A nanobody against a Hydrotalea SCO family protein

This site on the SCO family protein from Hydrotalea poses a problem of mixed chemistry. Its largely helical surface sets aromatic and aliphatic side chains beside amides, hydroxyls and a histidine, so a binder must cover nonpolar patches without stranding polar groups. Every structure and every shift in binding described here comes from computation, and none has been checked by measurement.

Target: MKKNVSILLLLMFMNQHFIHAQEHTIYAIQQMDIEHHPMNIGKLKGQQIVVVNFLANTPNDIPFQLFFSLDTLYQQTKHAFQVILLPEKDNSPMLTDSALNHILSDMLHLPFTISASVSKYNLYDTTKNSLVRWLNNSADNRHFENEYNHADYKIYILNNKGELLSAFYEHPQINTIQLLKNIFIPNKRNDHN

Starting nanobody: QVQLQESGGGLVQPGGSLRLSCAASGFTLNDYITYWVRQAPGEGREWVSVILPNTDNTYYADSVKGRFTIARDNVKNTLYLLMDSLKSDDTAVYYCAALFVDYETDSVTEHWGQGTQVTVSS

The two are predicted to dock like this:
């Protein structure tokens, strides 16, 4: 009797601990890609991840220069990180996911994973495992509560274990790329001292 | 009848300049995402520059930023690419393209020119 109770308590403790760990990484998130297929985030295990959340109601909203600079950095680092593009739309978007995918994949040839668009007005989506909810809710990601609607786009940096490390919004576009360069291209000047 | 026709390519020395033109007929360029793409021998297509519909919002690939200028003349219905400080790496066939998003039918229409050769050689 005592032996069986101790084993059961250990199994309950291990199960609760395992569930808690999964809730704090991106890999448990169920998200559709822009073609409406399940997005396999689990394939990105072991890789650093950059998530770009951006408004995409019209072509004028798309941060083309950021995406070109990200692609350049992606190539320069020999694919040291992976990018997830997370488009956001308001109540009356003029772009569809099909048109947006044509622009990003066929026109620009971006090598990035593209999520299905999310609603700007459902940022606190109560749907379980929503990527936008996870990114912005500290209870889910074990990071601070992120602010919404500050800028044209927002950047999330994840480590190679799928844990959220930082989030920041675009202030000038050059500052974003320089920050990512510092993360993914080691600064050699300090080696001289 | 819808057509894009490029002109202005040619042979130029490094550091030189060229102006490419792309005349559109059968549609209004200002309603389209209009852009330049280039393809060097044995390579895939490389995006160069875009100008967005109904605005003067322009964007450039990092490899050409500060050297190339895209412009749209709505009176002449013509897209331009002004290329300065040309390098050997700029040698390619340059294509103009126009992309229309039809929000009512959820469709994309894309038109391409035939291309114009730019050769930068000593």
């Amino acid at each position: 009797m005592k032996k069986n109770v101790s084993i059961l308590l250990l199994l309950m403790f291990m199960n609760q601990h395992f569930i808690h760990a999964q809730e704090h990484t991106i890999y448990a998130i169920q998200q559709m890609d822009i073609e409406h297929h399940p997005m396999n985030i689990g394939k990105l295990k072991g890789q650093q991840i950059v998530v770009v959340n951006f408004l995409a109601n019209t072509p004028n909203d798309i941060p083309f220069q950021l995406f070109f600079s990200l692609d350049t950095l992606y190539q320069q680092t020999k694919h040291a990180f992976q990018v997830i593009l997370l488009p956001e739309k308001d109540n009356s978007p003029m772009l569809t996911d099909s048109a947006l995918n044509h622009i990003l994949s066929d026109m620009l040839h971006l090598p990035f994973t593209i999520s299905a668009s999310v609603s700007k007005y459902n940022l606190y989506d109560t749907t379980k495992n929503s990527l936008v909810r996870w990114l912005n809710n500290s209870a889910d990601n074990r990071h601070f509560e992120n602010e919404y609607n500050h800028a044209d786009y927002k950047i999330y940096i994840l480590n190679n274990k799928g844990e959220l490390l930082s989030a920041f919004y675009e202030h000038p576009q050059i500052n974003t790329i320089q920050l990512l360069k510092n993360i993914f291209i080691p600064n050699k000047r300090n080696d001289h001292n | 009848q819808v057509q894009l026709q490029e002109s202005g390519g040619g042979l130029v020395q490094p550091g030189g300049s060229l102006r490419l033109s792309c005349a559109a007929s059968g549609f209004t360029l200002n309603d389209y995402i209009t852009y330049w793409v280039r393809q060097a021998p044995g390579e895939g297509r490389e995006w160069v520059s875009v100008i967005l519909p109904n605005t003067d919002n322009t964007y450039y690939a990092d490899s050409v930023k500060g050297r190339f200028t895209i412009a749209r003349d709505n009176v002449k219905n013509t897209l331009y690419l002004l290329m300065d400080s040309l390098k050997s790496d700029d040698t390619a066939v340059y294509y103009c393209a126009a992309l229309f998003v039809d929000y009512e039918t959820d469709s994309v229409t894309e038109h391409w020119g035939q291309g114009t050769q730019v050769t930068v050689s000593s």

Numbering is sequential along each chain, with no antibody scheme. Each step changes the binder's parent sequence, the best design so far, and is compared with it.

1. Changing V to Y at position 50 and D to G at position 106 is expected to hurt. In the parent, V50 of CDR2 grazes target M107, while D106 of CDR3 hydrogen-bonds to target T96. The variant has no reliable pose, so crowding by the ring and loss of the bond are both only possibilities.

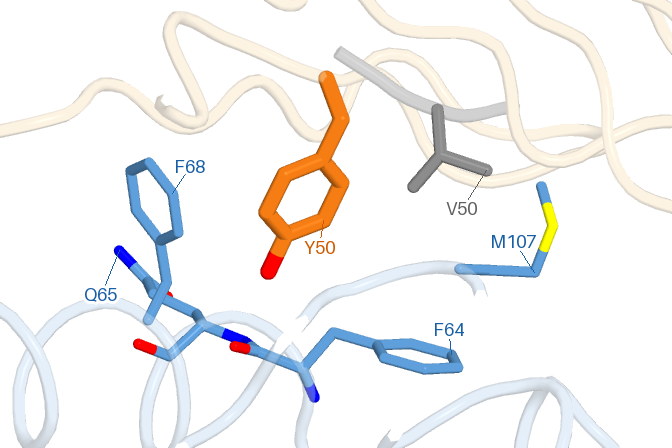
V to Y at position 50 near target F64, Q65, F68 and M107, with the old side chain gray, the new one orange and target residues blue. The close-ups each come from a single predicted structure, whose polar contacts are dashed; some don't hold up in repeat predictions, and the text doesn't count them.

2. With I to T at position 33 and Y to R at position 59, the nanobody is predicted to bind more weakly. I33 in CDR1 rests against target P59, I103 and M107, and Y59 in CDR2 against target F64 and Q65. The new pose is uncertain, but more polar side chains plausibly suit these mostly nonpolar partners less well.

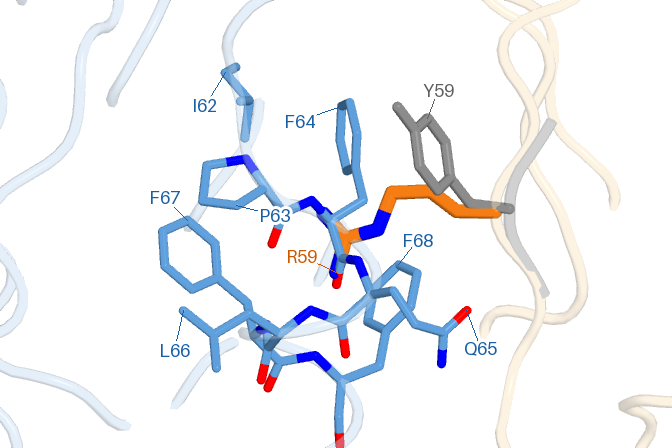
Y to R at position 59, laid onto the parent's pose, near target F64, Q65 and F68.

3. V to T at position 108 leaves predicted binding about level, and the parent stays. V108 in CDR3 lies against target A99 and H102. Threonine's similar branched shape may explain the tolerance, although the variant cannot be placed with confidence.

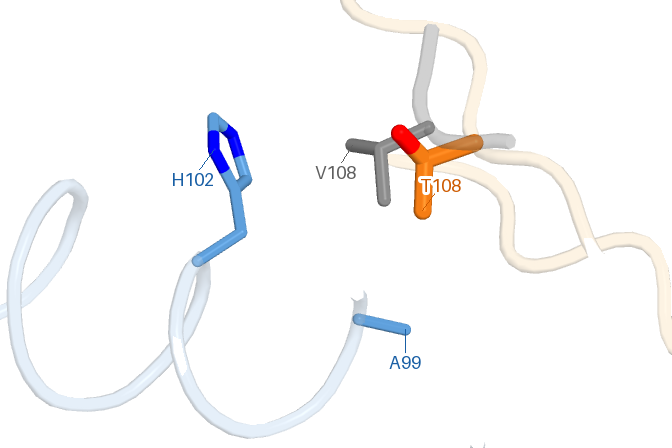
V to T at position 108 beside target A99 and H102.

4. The modelled interface deteriorates with Y to F at position 103. This CDR3 tyrosine sits against target M94 and L95. Only a hydroxyl is removed, and with no dependable new pose, the contacts do not explain the loss.

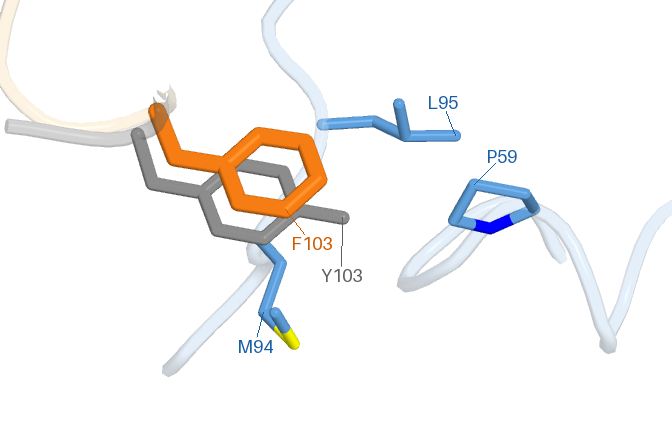
Y to F at position 103 beside target P59, M94 and L95.

5. Together, P to D at position 53 and E to D at position 110 are predicted to stabilize the complex, and both are kept. Position 53 in CDR2 only brushes target N60, before and after. D110 in CDR3 retains the hydrogen bond to target H102 and now also rests against it, suggesting that the shorter acid fits more snugly, though neither change is tested alone. Elsewhere, binder D62 gains a hydrogen bond to target S69, and binder D106 loses its bond to target T96.

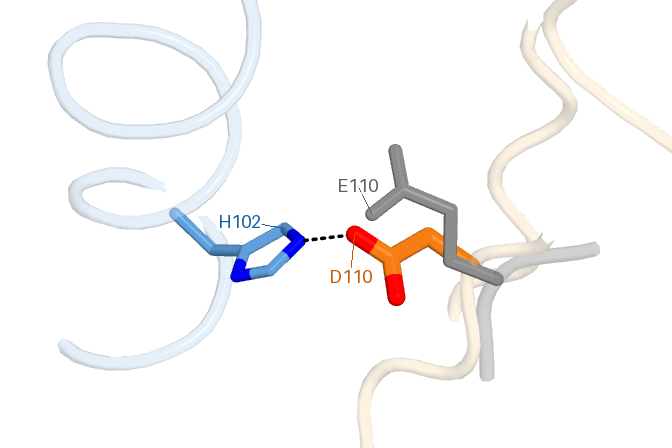
E to D at position 110 beside target H102.

6. D to N at position 53 with Y to T at position 59 is expected to hurt badly. D53 makes only glancing contact with target N60, whereas Y59 offers a broad ring to the surface around target F64. Threonine may be too small and polar to cover it, but no trustworthy pose confirms this.

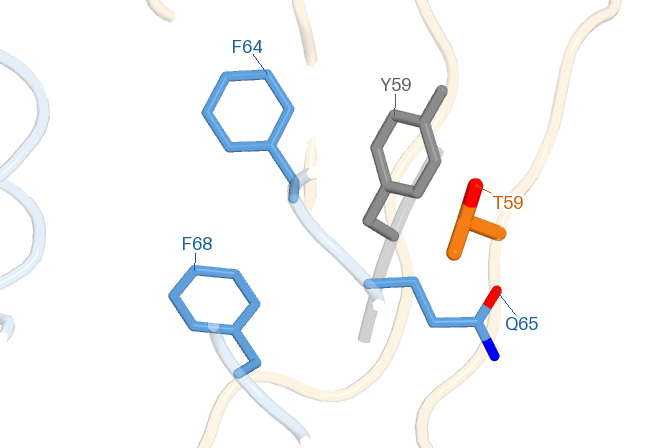
Y to T at position 59 near target F64, Q65 and F68.

7. Much weaker binding is predicted for Y to F at position 103 plus D to S at position 110. In the parent, Y103 contacts target P59, M94 and L95, and D110 bonds to target H102. The variant's pose is unresolved. Since F103 alone costs less in step 4, on an earlier parent, losing the acid probably adds to the damage.

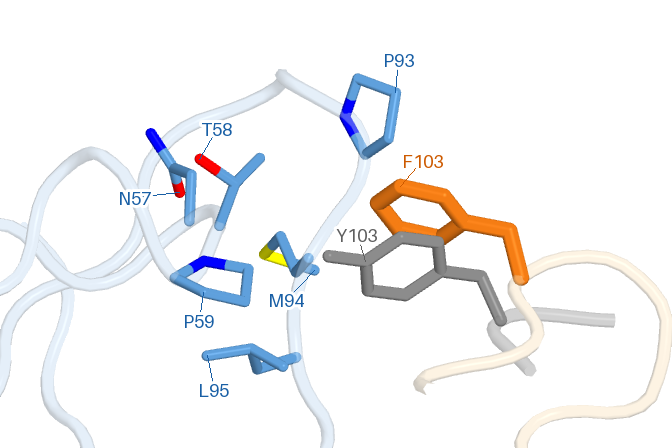
Y to F at position 103, laid onto the parent's pose, near target P59, M94 and L95.

8. After D to P at position 53 and Y to S at position 103, the modelled interface improves, and both changes carry forward. The restored proline lies against target P59 and hydrogen-bonds through its backbone to target N60. S103 gives up the ring's contacts and just grazes target T96. The pose shifts: binder I33 and L52 gain contact with target I103 and P59 respectively, and binder T55 bonds to target N60. Binder Y60 and D62 lose their bonds to target Q65 and S69, and binder L99 leaves target M107. Closer seating of CDR2 may outweigh these losses.

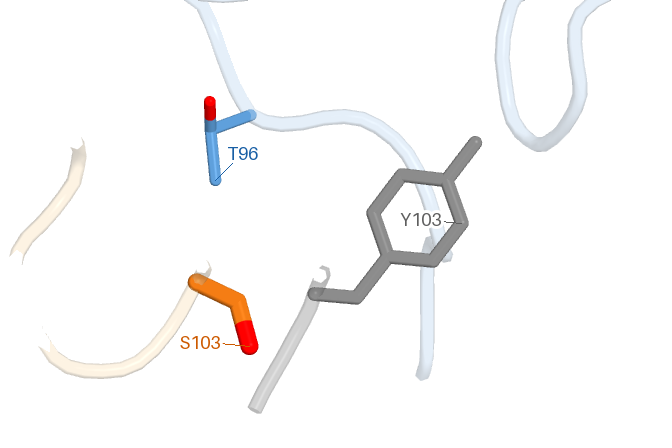
Y to S at position 103 near target T96, with the old binder laid onto the new pose.

9. The variant with N to Y at position 30 and T to S at position 55 is predicted to bind more tightly and becomes the parent sequence. Position 30 in CDR1 has no lasting target contact in either form. S55 in CDR2 keeps the hydrogen bond to target N60 without threonine's packing. These contacts leave the gain unexplained.

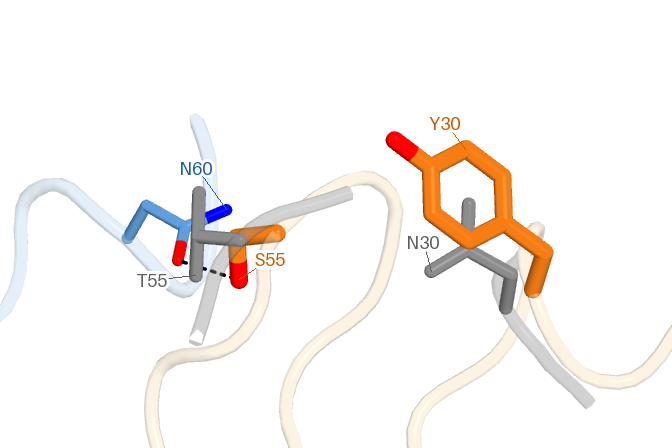
T to S at position 55 and N to Y at position 30, with target N60.

10. Changing D to L at position 31 and D to N at position 106 is predicted to destabilize the complex severely. D31 in CDR1 skims target M94, while D106 by now hydrogen-bonds to target T96 and S98. A neutral amide may accept bonds from these hydroxyls less well, but the new pose is uncertain and L31 could also be responsible.

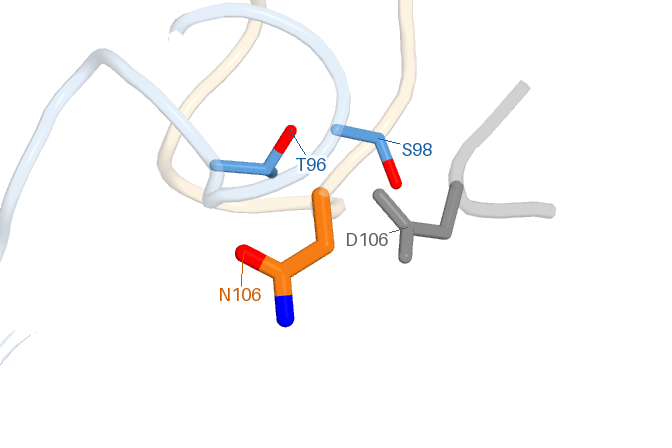
D to N at position 106, laid onto the parent's pose, beside target T96 and S98.

11. Y to L at position 59 is expected to help, and it joins the parent sequence. Both side chains lie against target F64 and F68. With the partners unchanged, the likely advantage is a compact, wholly nonpolar group that fits the phenyl rings better. This agrees with the setbacks for the pairs containing R59 and T59.

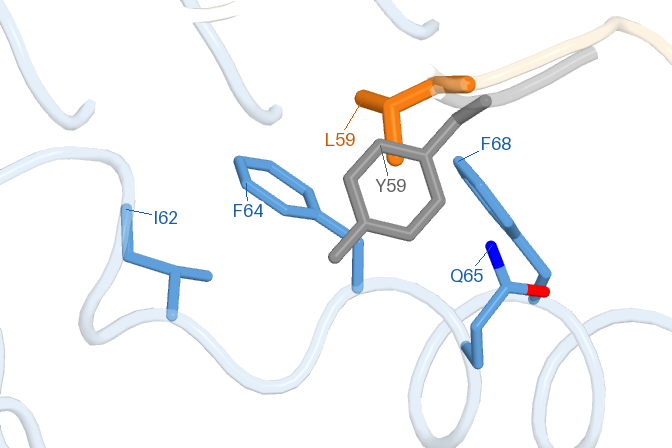
Y to L at position 59 among target I62, F64, Q65 and F68.

12. With D to K at position 106, the modelled interface deteriorates sharply. The bonds to target T96 and S98 disappear and the nanobody adopts a different pose. There K106 forms a salt bridge with target D71, leans on target F68 and makes a backbone hydrogen bond to target Q65. These attractive contacts apparently fail to repay the loss of the parent's arrangement.

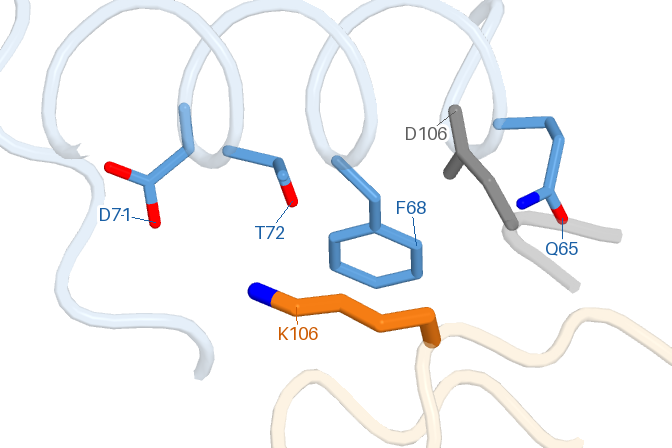
D to K at position 106 near target Q65, F68, D71 and T72, with the old binder laid onto the new pose.

13. Pairing L to I at position 52 with D to N at position 106 is expected to hurt greatly. L52 in CDR2 nestles against target P59, N60 and F64, where branching nearer the backbone could spoil the fit. No reliable pose emerges. N106 recurs from step 10, casting suspicion on removal of the acid without isolating it.

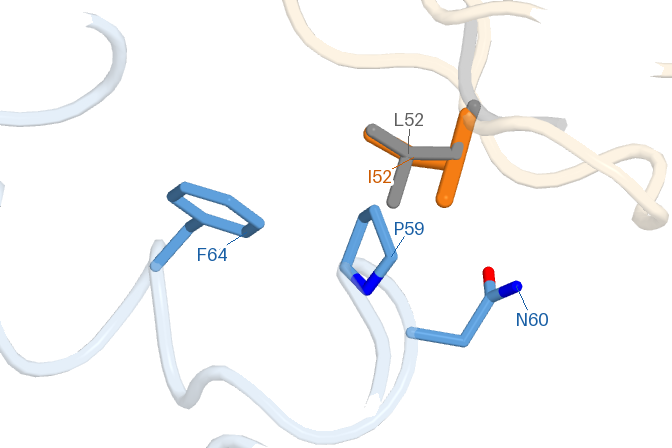
L to I at position 52, laid onto the parent's pose, beside target P59, N60 and F64.

14. Carrying N to Q at position 57 and L to N at position 99, the nanobody is predicted to bind far more weakly. N57 in CDR2 bonds to target N60, and L99 in CDR3 covers target H102 and I103. The variant cannot be placed reliably, but a longer amide may misalign the bond, and N99 may leave nonpolar surface poorly covered.

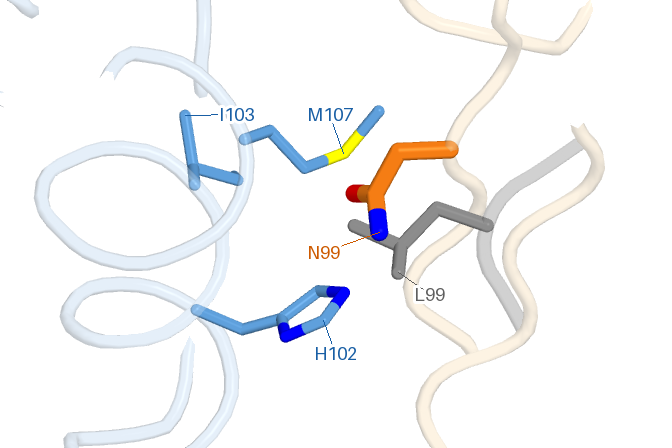
L to N at position 99 near target H102, I103 and M107.

15. A large loss of stability is predicted for D to W at position 31 with P to Y at position 53. D31 hardly reaches target M94, while P53 engages target P59 and N60. Bulky rings could crowd this edge or reshape CDR2, though the pose is too uncertain to tell.

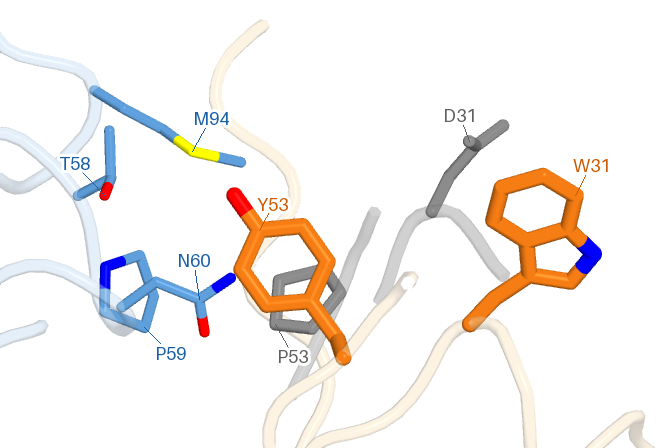
P to Y at position 53 and D to W at position 31, with target T58, P59, N60 and M94.

16. L to F at position 52 and S to F at position 55 make the modelled interface deteriorate markedly. L52 fits against target P59, N60 and F64, and S55 bonds to the same N60. No convincing pose results, perhaps because the rings overfill the space while removing a bonding hydroxyl.

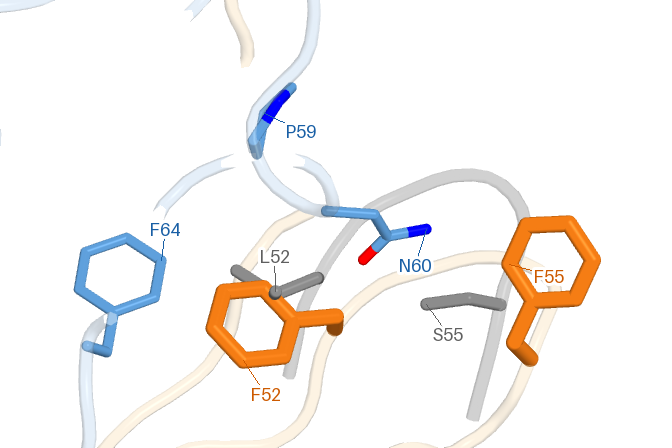
L to F at position 52 and S to F at position 55, with target P59, N60 and F64.

17. Combining L to Q at position 99 and D to H at position 106 is predicted to destabilize the complex. In a different pose, position 99 trades target H102 and I103 for F64. Position 106 abandons target T96 and S98 to lie against F68 and bond to T72. As in step 12, the new partners seem a poor exchange.

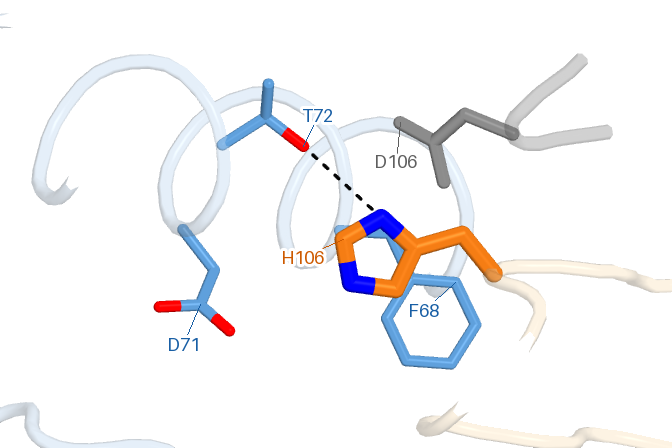
D to H at position 106 near target F68, D71 and T72, with the old binder laid onto the new pose.

18. D to Y at position 31 is expected to hurt severely. D31 only grazes target M94 and the variant has no dependable pose, so the contacts do not explain the loss. This lone change does suggest that position 31 contributes to the setbacks in steps 10 and 15.

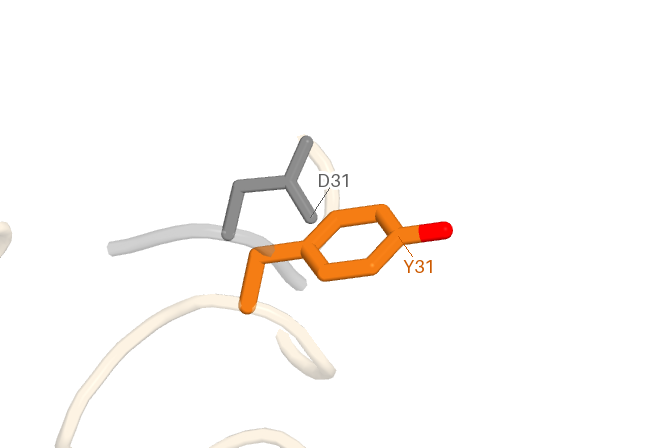
D to Y at position 31, with no target residue close enough to draw.

The best design comes from step 11 and is predicted to bind far more tightly than the start, with a confidently modelled interface. It carries Y30, S55, L59, S103 and D110, with position 53 back at its original P.

Final nanobody: QVQLQESGGGLVQPGGSLRLSCAASGFTLYDYITYWVRQAPGEGREWVSVILPNSDNTLYADSVKGRFTIARDNVKNTLYLLMDSLKSDDTAVYYCAALFVDSETDSVTDHWGQGTQVTVSS

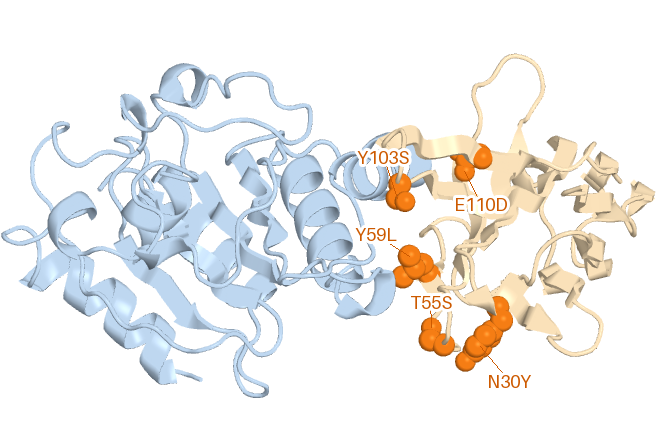
The final complex, with the target pale blue, the binder pale orange and side chains that differ from the start as orange spheres.

The predictions favor a nonpolar core on the binder. L59 and framework W47 cover target F68, while L59 and L52 meet target F64. I33, L52 and P53 gather around target P59, and Y35 and V50 cover target M107. In CDR3, L99, V101 and V108 lie along the target helix bearing A99, H102 and I103. Leucine at 59 is the only gain shown in isolation, and threonine appears tolerated at 108.

Around this core, they favor short polar side chains: S55 and N57 for target N60, D106 for target T96 and S98, and D110 for target H102. Position 103 can do without a ring, at least alongside P53, and D31 is worth keeping despite its scant contact. The predictions argue against replacing D106, adding aromatic bulk at 31, 50, 52, 53 or 55, and placing polar groups at 33, 59 or 99, although most of these cautions rest on paired changes.